Engineer: This site on an HTH arsR-type domain-containing protein from Cyanobacteriota mixes hydrophobic side chains with acids and bases. How does an antibody Fv cover the greasy parts without leaving a buried charge short of a partner?

The target is: MQSISPTIISGFHALSDPLRITILELLREQELCVCELGEALGVTGSKLSFHLKTLKDAGLVRSRQEGRWIYYGLNLAQFVALEQYLSEYRRFSQILPARPCT

The starting Fv is: VH: QVQLVQSGAEVKKPGASVKVSCKGSGYNFNGGAILWVRQAPGQRLEWIGEIYPYRQFTYYNQKFKGRVTLTVDISASTAYMELSSLRSEDTAVYYCARLFVSARTLEVSMVWGQGTLVTVSS VL: DVVMTQSPLSLPVTPGEPASISCRSSQSLLNSDGNNFLNWYLQKPGQSPQLLIYGGSNRASGVPDRFSGSGSGTDFTLKISRVEAEDVGVYYCMQDIGDTETFGQGTKVEIK

Predicted complex (target, then binder):
């Protein structure tokens, strides 16, 4: 068994929240700034900044500055990494039987 | 002109279920969270949960786990809260609410429904 | 759960005088961005609650400037600089940093 990458763990942690999932769904269609996300979700910018930081630290979103606004978009490379991790369970599916308990 | 209008008062027996509606008007009902809060007589406000109409993601207060279901009918601009296995301590006024944040002005406001009294008595 | 504790629980006031309500949380409500996840609500007699303050110190739209919020971390204060008769009701603090949002016990403000 190989050691697990911290980015895999942080990725699944970031995905385990309904608000963060909703943020990601909104970003599937276009890059959005914090204020646009706040308006769409009915959530203040300070509450969103916590969730956006969690997503960014997990590598699931990237930000870019355009003028005075910061826009967020999906980082598809991290989604690929998480998908590949899960697929390894499917590809290495020989599970040894447990030893009998006596 | 923005409004949340709730269904009328209900009287229920213990063990029954109740479904409270919350109809929004005067705004685009997509996307924004609908929060549900209750208040038993003489008690503090208590958060029940919230639902995001896009994909219908929910957060629930674990106190109600397994008994509460939040849903939305976007085409009817209506959110629903269903509470099952009612007990006398579920007697309360149930509120829906939504926060509004203007991307342009950064102004924040909140709209509340009028409340729905649910009485649980044997 | 984050426990929210208000004091006083009852606050008789004279119109025109200042009033102050304290709220303490069992955990810090300050996130790494320097934002506090503490809100204040007012419920006037017979009415639905209304948002007064969000993020510790920001007034909601339409809230008079006689209301101000201050504090950080675990200790927060709502101040009314000059109480008016229409300010009577129950004031609640609420945290929204945790997975379960929780309210304080309420502070009943009434004219003496």
């Amino acid at each position: 068994m190989q050691s697990i990458s911290p980015t895999i763990i942080s990725g699944f942690h970031a995905l385990s929240d309904p608000l963060r999932i909703t943020i990601l769904e909104l970003l599937r269609e276009q890059e959005l700034c914090v204020c646009e996300l706040g308006e769409a979700l009915g959530v203040t910018g300070s509450k969103l900044s916590f969730h956006l930081k969690t997503l960014k630290d997990a590598g699931l979103v990237r930000s870019r500055q355009e003028g005075r606004w910061i826009y967020y978009g999906l980082n598809l490379a991290q989604f690929v990494a998480l998908e590949q991790y899960l697929s390894e369970y499917r590809r290495f599916s020989q599970i040894l039987p447990a030893r009998p308990c006596t | 002109q923005v409004q949340l209008v709730q269904s009328g008062a209900e009287v229920k027996k213990p063990g029954a279920s109740v479904k409270v509606s919350c109809k929004g008007s005067g705004y685009n009902f997509n996307g924004g969270a609908i929060l549900w809060v209750r208040q038993a007589p003489g008690q503090r406000l208590e958060w029940i949960g919230e639902i995001y109409p896009y994909r219908q993601f929910t957060y629930y207060n674990q106190k109600f786990k397994g008994r509460v279901t939040l849903t939305v009918d976007i085409s009817a601009s209506t959110a629903y809260m269903e509470l099952s296995s009612l007990r006398s301590e579920d007697t309360a006024v149930y509120y829906c609410a939504r926060l509004f944040v203007s991307a342009r002005t950064l102004e924040v406001s909140m709209v509340w429904g009028q409340g729905t009294l649910v009485t649980v008595s044997s | 759960d984050v426990v929210m504790t208000q004091s006083p629980l009852s606050l008789p006031v004279t119109p025109g005088e200042p009033a102050s309500i304290s709220c303490r949380s069992s955990q810090s409500l300050l996130n790494s961005d320097g934002n506090n996840f503490l809100n204040w609500y007012l419920q006037k007699p017979g009415q639905s609650p209304q948002l007064l303050i969000y993020g510790g110190s920001n007034r909601a739209s339409g809230v008079p400037d006689r209301f101000s919020g201050s504090g950080s971390g675990t200790d927060f204060t709502l101040k009314i600089s000059r109480v008016e008769a229409e300010d009577v009701g129950v004031y609640y603090c609420m945290q929204d940093i945790g997975d379960t949002e929780t309210f304080g016990q309420g502070t009943k403000v009434e004219i003496k």

Analyst: We can compare each mutant with the current lead, which at first is that Fv. All structures here are modelled, and every verdict on binding is a prediction from those models, not a measurement. Antibody residues are marked heavy or light and numbered sequentially along each chain.

Engineer: What happens with heavy Y59→W / light D96→E?

Analyst: The mutant ranks worse. In CDR-H2, heavy Y59 lies against target D17, P18 and L19, hydrogen-bonding to D17 and the L19 backbone. Light D96, in CDR-L3, only grazes target K47. The mutant has no reliable pose, and this pair alone cannot tell us which replacement is responsible.

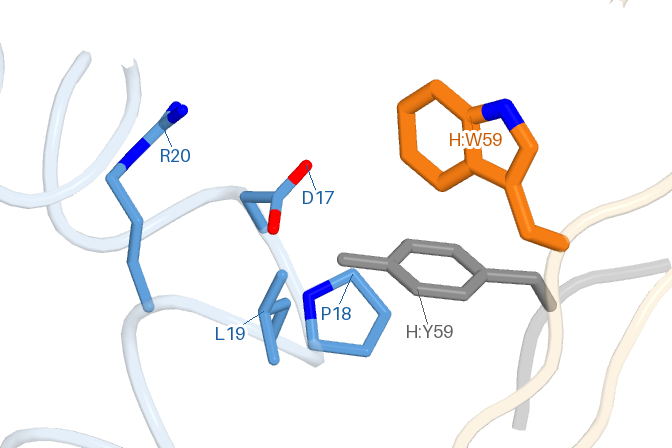
Heavy Y59→W, with the old side chain gray, the new one orange, and target D17, P18, L19 and R20 blue. Each close-up shows one of several predicted models, with close polar atoms joined by dashes; only those that persist from model to model count as bonds in the text.

Engineer: And heavy A103→R, in CDR-H3?

Analyst: Computed binding goes down. The alanine nestles against target C35 and E39, with a backbone hydrogen bond to E39. Arginine may be too bulky so close to the helix, though its placement is uncertain.

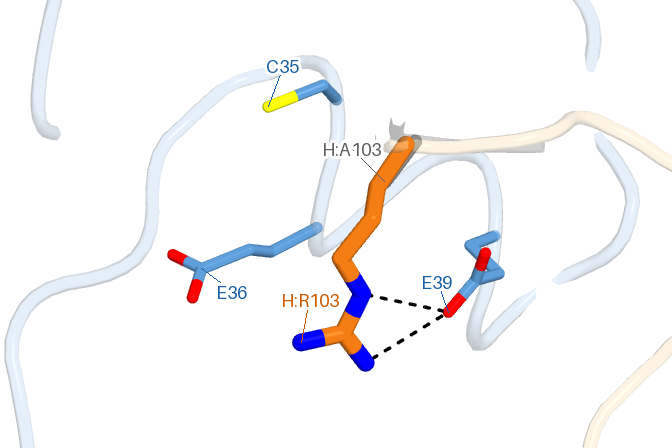
Heavy A103→R beside target C35, E36 and E39.

Engineer: What about heavy G31→L, in CDR-H1?

Analyst: It ranks about the same. Leucine rests against target A40, which glycine hardly reaches, but the extra contact brings no clear benefit, so glycine stays.

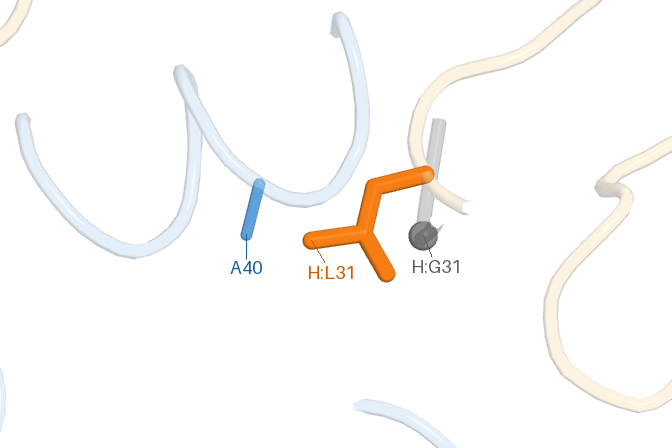
Heavy G31→L beside target A40.

Engineer: How does heavy Y54→F fare in CDR-H2?

Analyst: Computed binding holds level. Either ring lies against target T22 and E25, suggesting that the hydroxyl contributes little. Heavy Y59 loses its packing against target D17, and the current lead is unchanged.

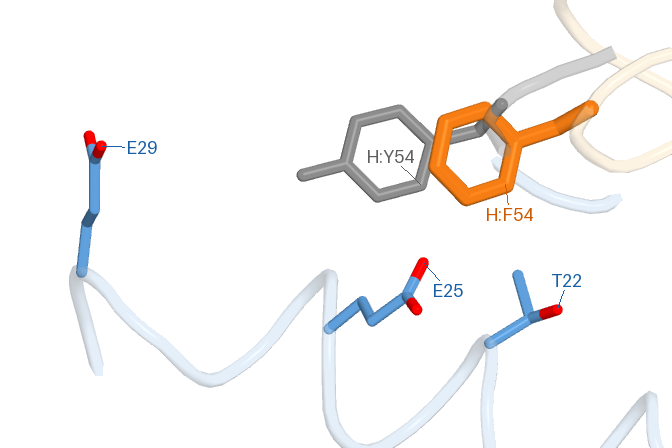
Heavy Y54→F with target T22, E25 and E29.

Engineer: What does heavy L106→V do in CDR-H3?

Analyst: It ranks worse. Leucine only brushes target C35, and the valine mutant cannot be placed with confidence. So faint a contact does not readily explain the loss.

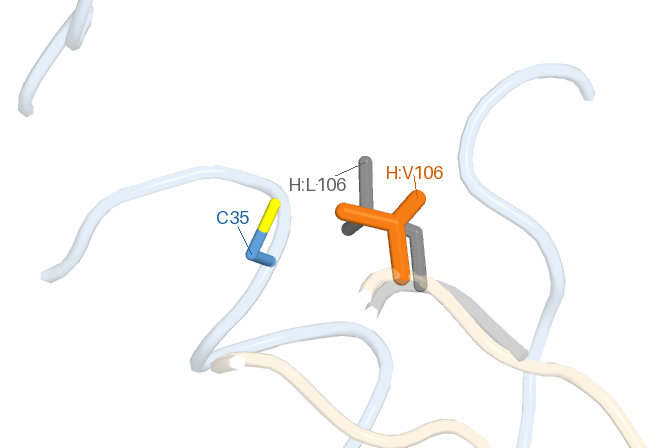
Heavy L106→V near target C35.

Engineer: And heavy N30→D, in CDR-H1?

Analyst: The ranking hardly moves. Neither residue keeps a steady contact with the target, so the added charge has no evident partner. Asparagine stays.

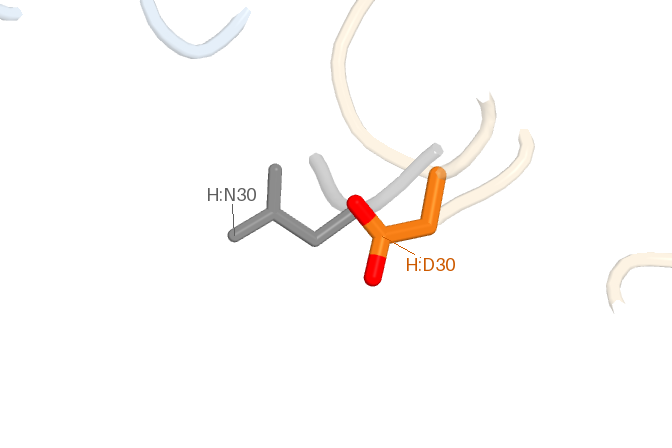
Heavy N30→D, with no target residue close enough to draw.

Engineer: What about heavy Y59→W / light E101→D?

Analyst: Computed binding goes down. The pair alters both the tyrosine that bonds to target D17 and L19 and the CDR-L3 glutamate that forms a salt bridge with target K47. A larger ring or a shorter acid could each disturb the fit, but no dependable pose emerges to distinguish them.

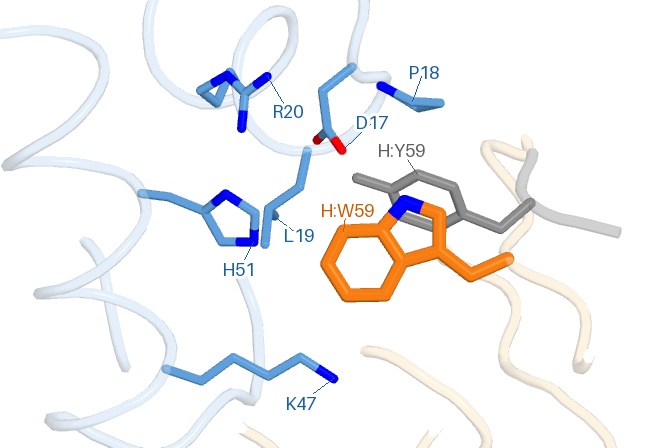
Heavy Y59→W, with target D17, P18, L19, R20, K47 and H51.

Engineer: How about heavy Y59→F by itself?

Analyst: That ranks worse. Phenylalanine keeps the ring but lacks the hydroxyl, and the mutant's pose is uncertain. I infer that the hydrogen bonds to target D17 and the L19 backbone matter, beyond the ring's packing.

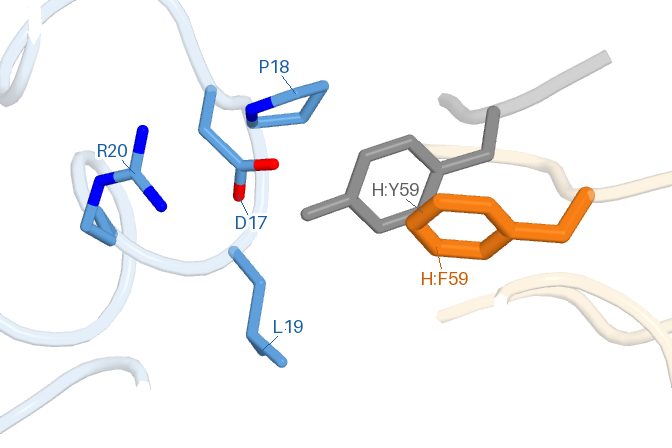
Heavy Y59→F beside target D17, P18, L19 and R20.

Engineer: And heavy Y59→V?

Analyst: Computed binding goes down here too. There is no trustworthy pose, but valine offers neither tyrosine's broad ring nor its hydroxyl. Tryptophan, phenylalanine and valine all lack that hydroxyl, which fits a need for a precisely placed polar group.

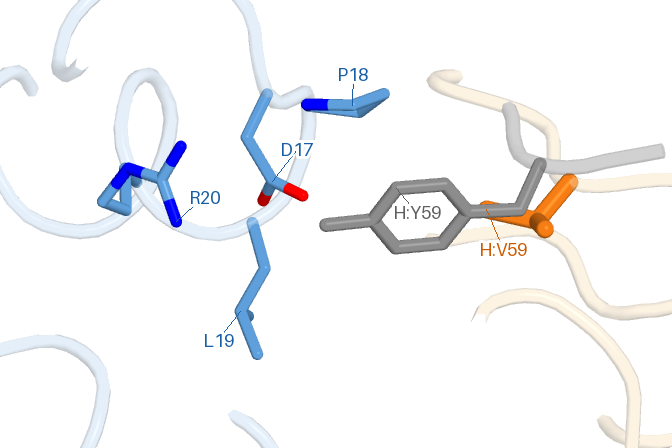
Heavy Y59→V beside target D17, P18, L19 and R20.

Engineer: What comes of light E101→Q?

Analyst: It ranks about level with the current lead. The salt bridge with target K47 fades to a glancing contact, and light D99 now sits near the like charge of target D17. The bridge appears dispensable in this setting, though glutamate is retained.

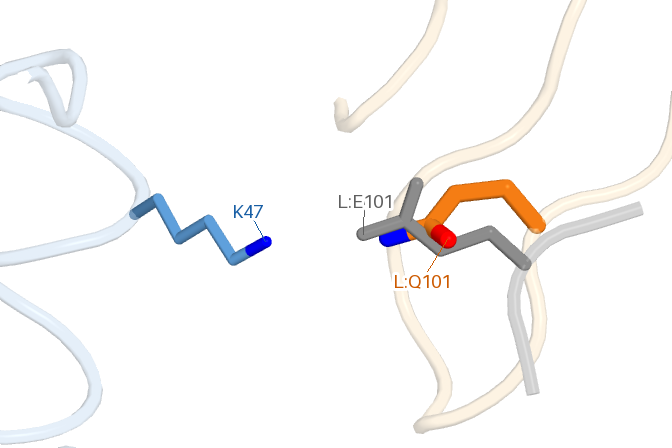
Light E101→Q near target K47.

Engineer: What about heavy R55→H, in CDR-H2?

Analyst: This mutant ranks worse. Arginine lies against target E25 and forms a salt bridge with it, despite the nearby positive charge of target R28. Histidine is shorter and mostly neutral, so it probably cannot sustain that pairing, although its position is unresolved.

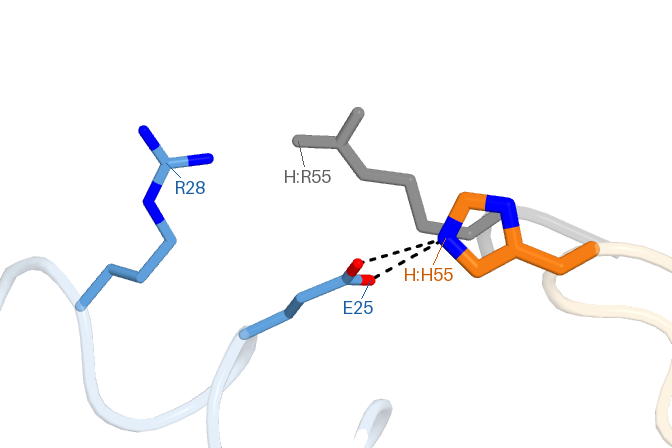
Heavy R55→H with target E25 and R28.

Engineer: And heavy Y52→A, in the same loop?

Analyst: Computed binding goes down. Tyrosine covers target L19 and L41, a hydrophobic patch that a lone methyl group would probably leave exposed. The mutant gives no reliable pose to confirm this.

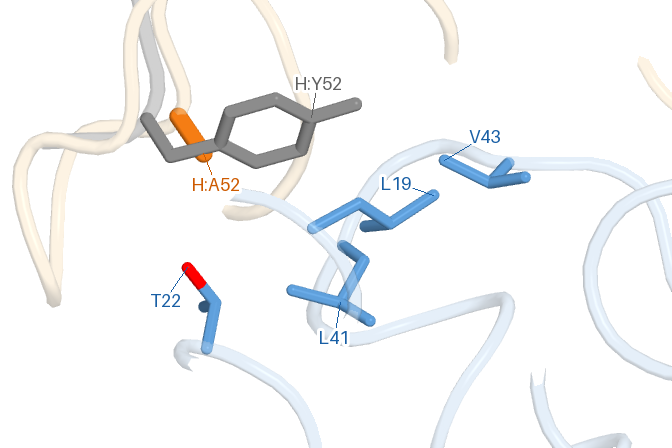
Heavy Y52→A laid onto the earlier design's pose, with target L19, T22, L41 and V43.

Engineer: How does light D96→E do alone?

Analyst: It ranks better and becomes the current lead. The longer acid skims target T44 as well as K47. Elsewhere, heavy F57 trades target I21 for L19, heavy L99 gains target T44, and heavy L106 settles against target C35, while heavy Y59 loses its packing on target D17. The benefit may come from this wider adjustment. It also points to tryptophan as the likely liability in the first pair.

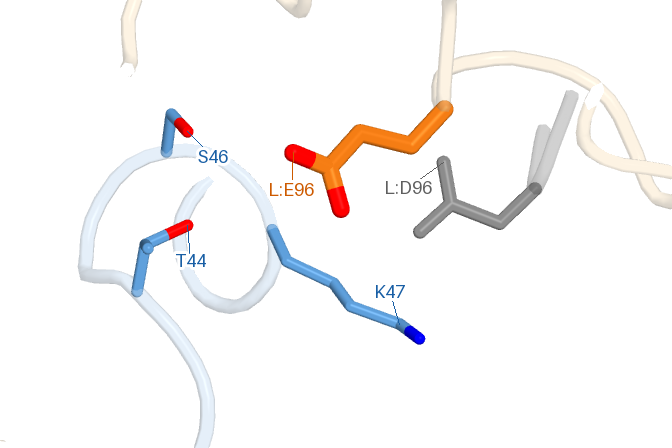
Light D96→E with target T44, S46 and K47.

Engineer: On that background, what about heavy L99→I / light N31→G?

Analyst: Computed binding goes up, and both replacements carry forward. In CDR-H3, leucine contacts target G42, V43 and T44, whereas isoleucine concentrates on T44. In CDR-L1, glycine gives up asparagine's faint contacts with target S46, S49 and F50. Heavy Y52 gains packing against target L41 and heavy Y59 against target D17, but light F37 leaves target K47, and light D99 comes close to target D17, acid to acid. The loops may seat better overall, though neither replacement can be credited alone.

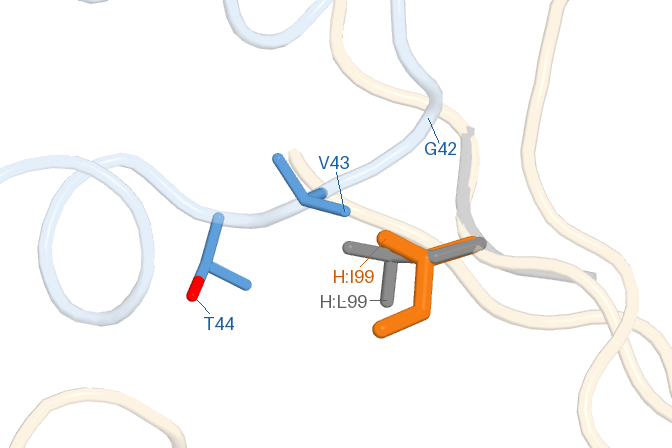
Heavy L99→I beside target G42, V43 and T44.

Engineer: What does light D99→N do in CDR-L3?

Analyst: It ranks better, giving a new current lead. Aspartate hydrogen-bonds to target H51 but sits near negatively charged target D17. Asparagine is similar in size, neutral and able to donate hydrogen bonds, and it bonds to both. Turning a repulsion into a polar contact plausibly explains the gain.

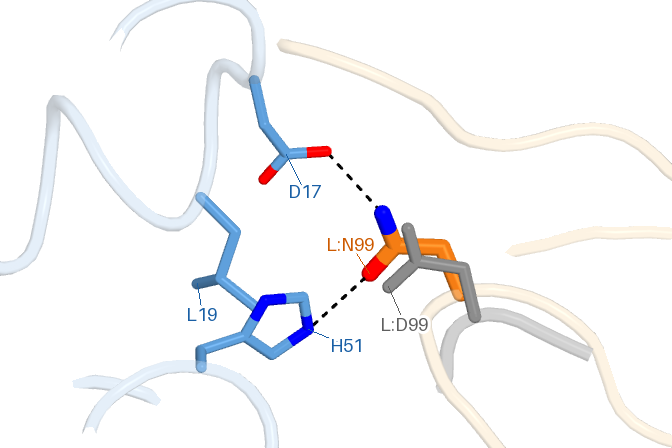
Light D99→N with target D17, L19 and H51.

Engineer: And light D33→Q, in CDR-L1?

Analyst: Computed binding goes down, so aspartate stays. Its hydrogen bond to target S49 gives way to one from glutamine to target Y72, and light E96 gains one to target T44. The new bonds apparently do not make up for losing the short acid beside S49.

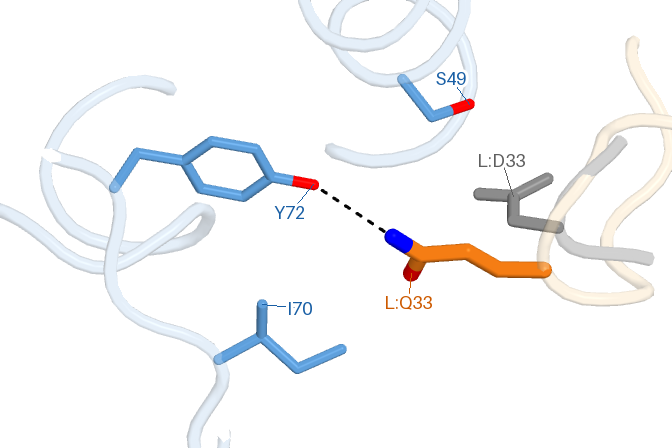
Light D33→Q with target S49, I70 and Y72.

Engineer: What about heavy I99→V / light N99→R?

Analyst: The pair ranks worse. In the current lead, isoleucine presses against target G42 and T44, while the smaller valine only skims that loop. Arginine loses asparagine's bonds to target D17 and H51 and finds no steady partner, and light N35 loses its packing against target S46. Either replacement could account for the decline.

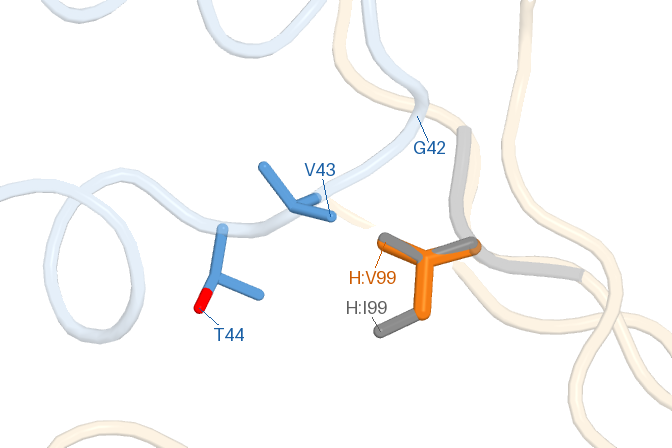
Heavy I99→V beside target G42, V43 and T44.

Engineer: Which design stands highest overall?

Analyst: The one carrying heavy L99→I / light N31→G / light D96→E / light D99→N. It ranks far better than the start, with moderate confidence in its predicted interface.

Its sequence is: VH: QVQLVQSGAEVKKPGASVKVSCKGSGYNFNGGAILWVRQAPGQRLEWIGEIYPYRQFTYYNQKFKGRVTLTVDISASTAYMELSSLRSEDTAVYYCARIFVSARTLEVSMVWGQGTLVTVSS VL: DVVMTQSPLSLPVTPGEPASISCRSSQSLLGSDGNNFLNWYLQKPGQSPQLLIYGGSNRASGVPDRFSGSGSGTDFTLKISRVEAEDVGVYYCMQEIGNTETFGQGTKVEIK

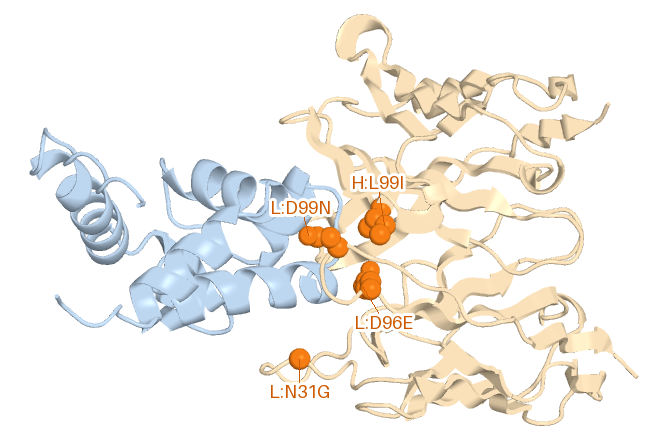
The whole final complex, with the target pale blue, the binder pale orange, and side chains that differ from the start as orange spheres.

Engineer: So what does this target want from a binder?

Analyst: The predictions favor an aromatic CDR-H2 over target P18, L19 and T22. That means tyrosine at heavy 59 for its hydrogen bonds and a large ring at heavy 52, alongside heavy F57 and either tyrosine or phenylalanine at heavy 54. Heavy R55 supplies a long positive side chain for target E25. In CDR-H3, they favor small alanine at heavy 103 and leucine at heavy 106 near target C35. Isoleucine at heavy 99 fits against the target loop around T44, though its support comes only in combination with light G31.

On the light chain, they favor glutamate at 96, aspartate at 33 beside target S49, and a neutral amide at 99 linking target D17 and H51. Target K47 pairs with heavy E50 and light E101 in the final model, although glutamine at light 101 is tolerated in the starting Fv.

They argue against putting an acid beside target D17, removing the hydroxyl at heavy 59, crowding heavy 103, or shortening heavy 52, 55 or 106. An added contact alone, as at heavy 31, need not raise predicted binding.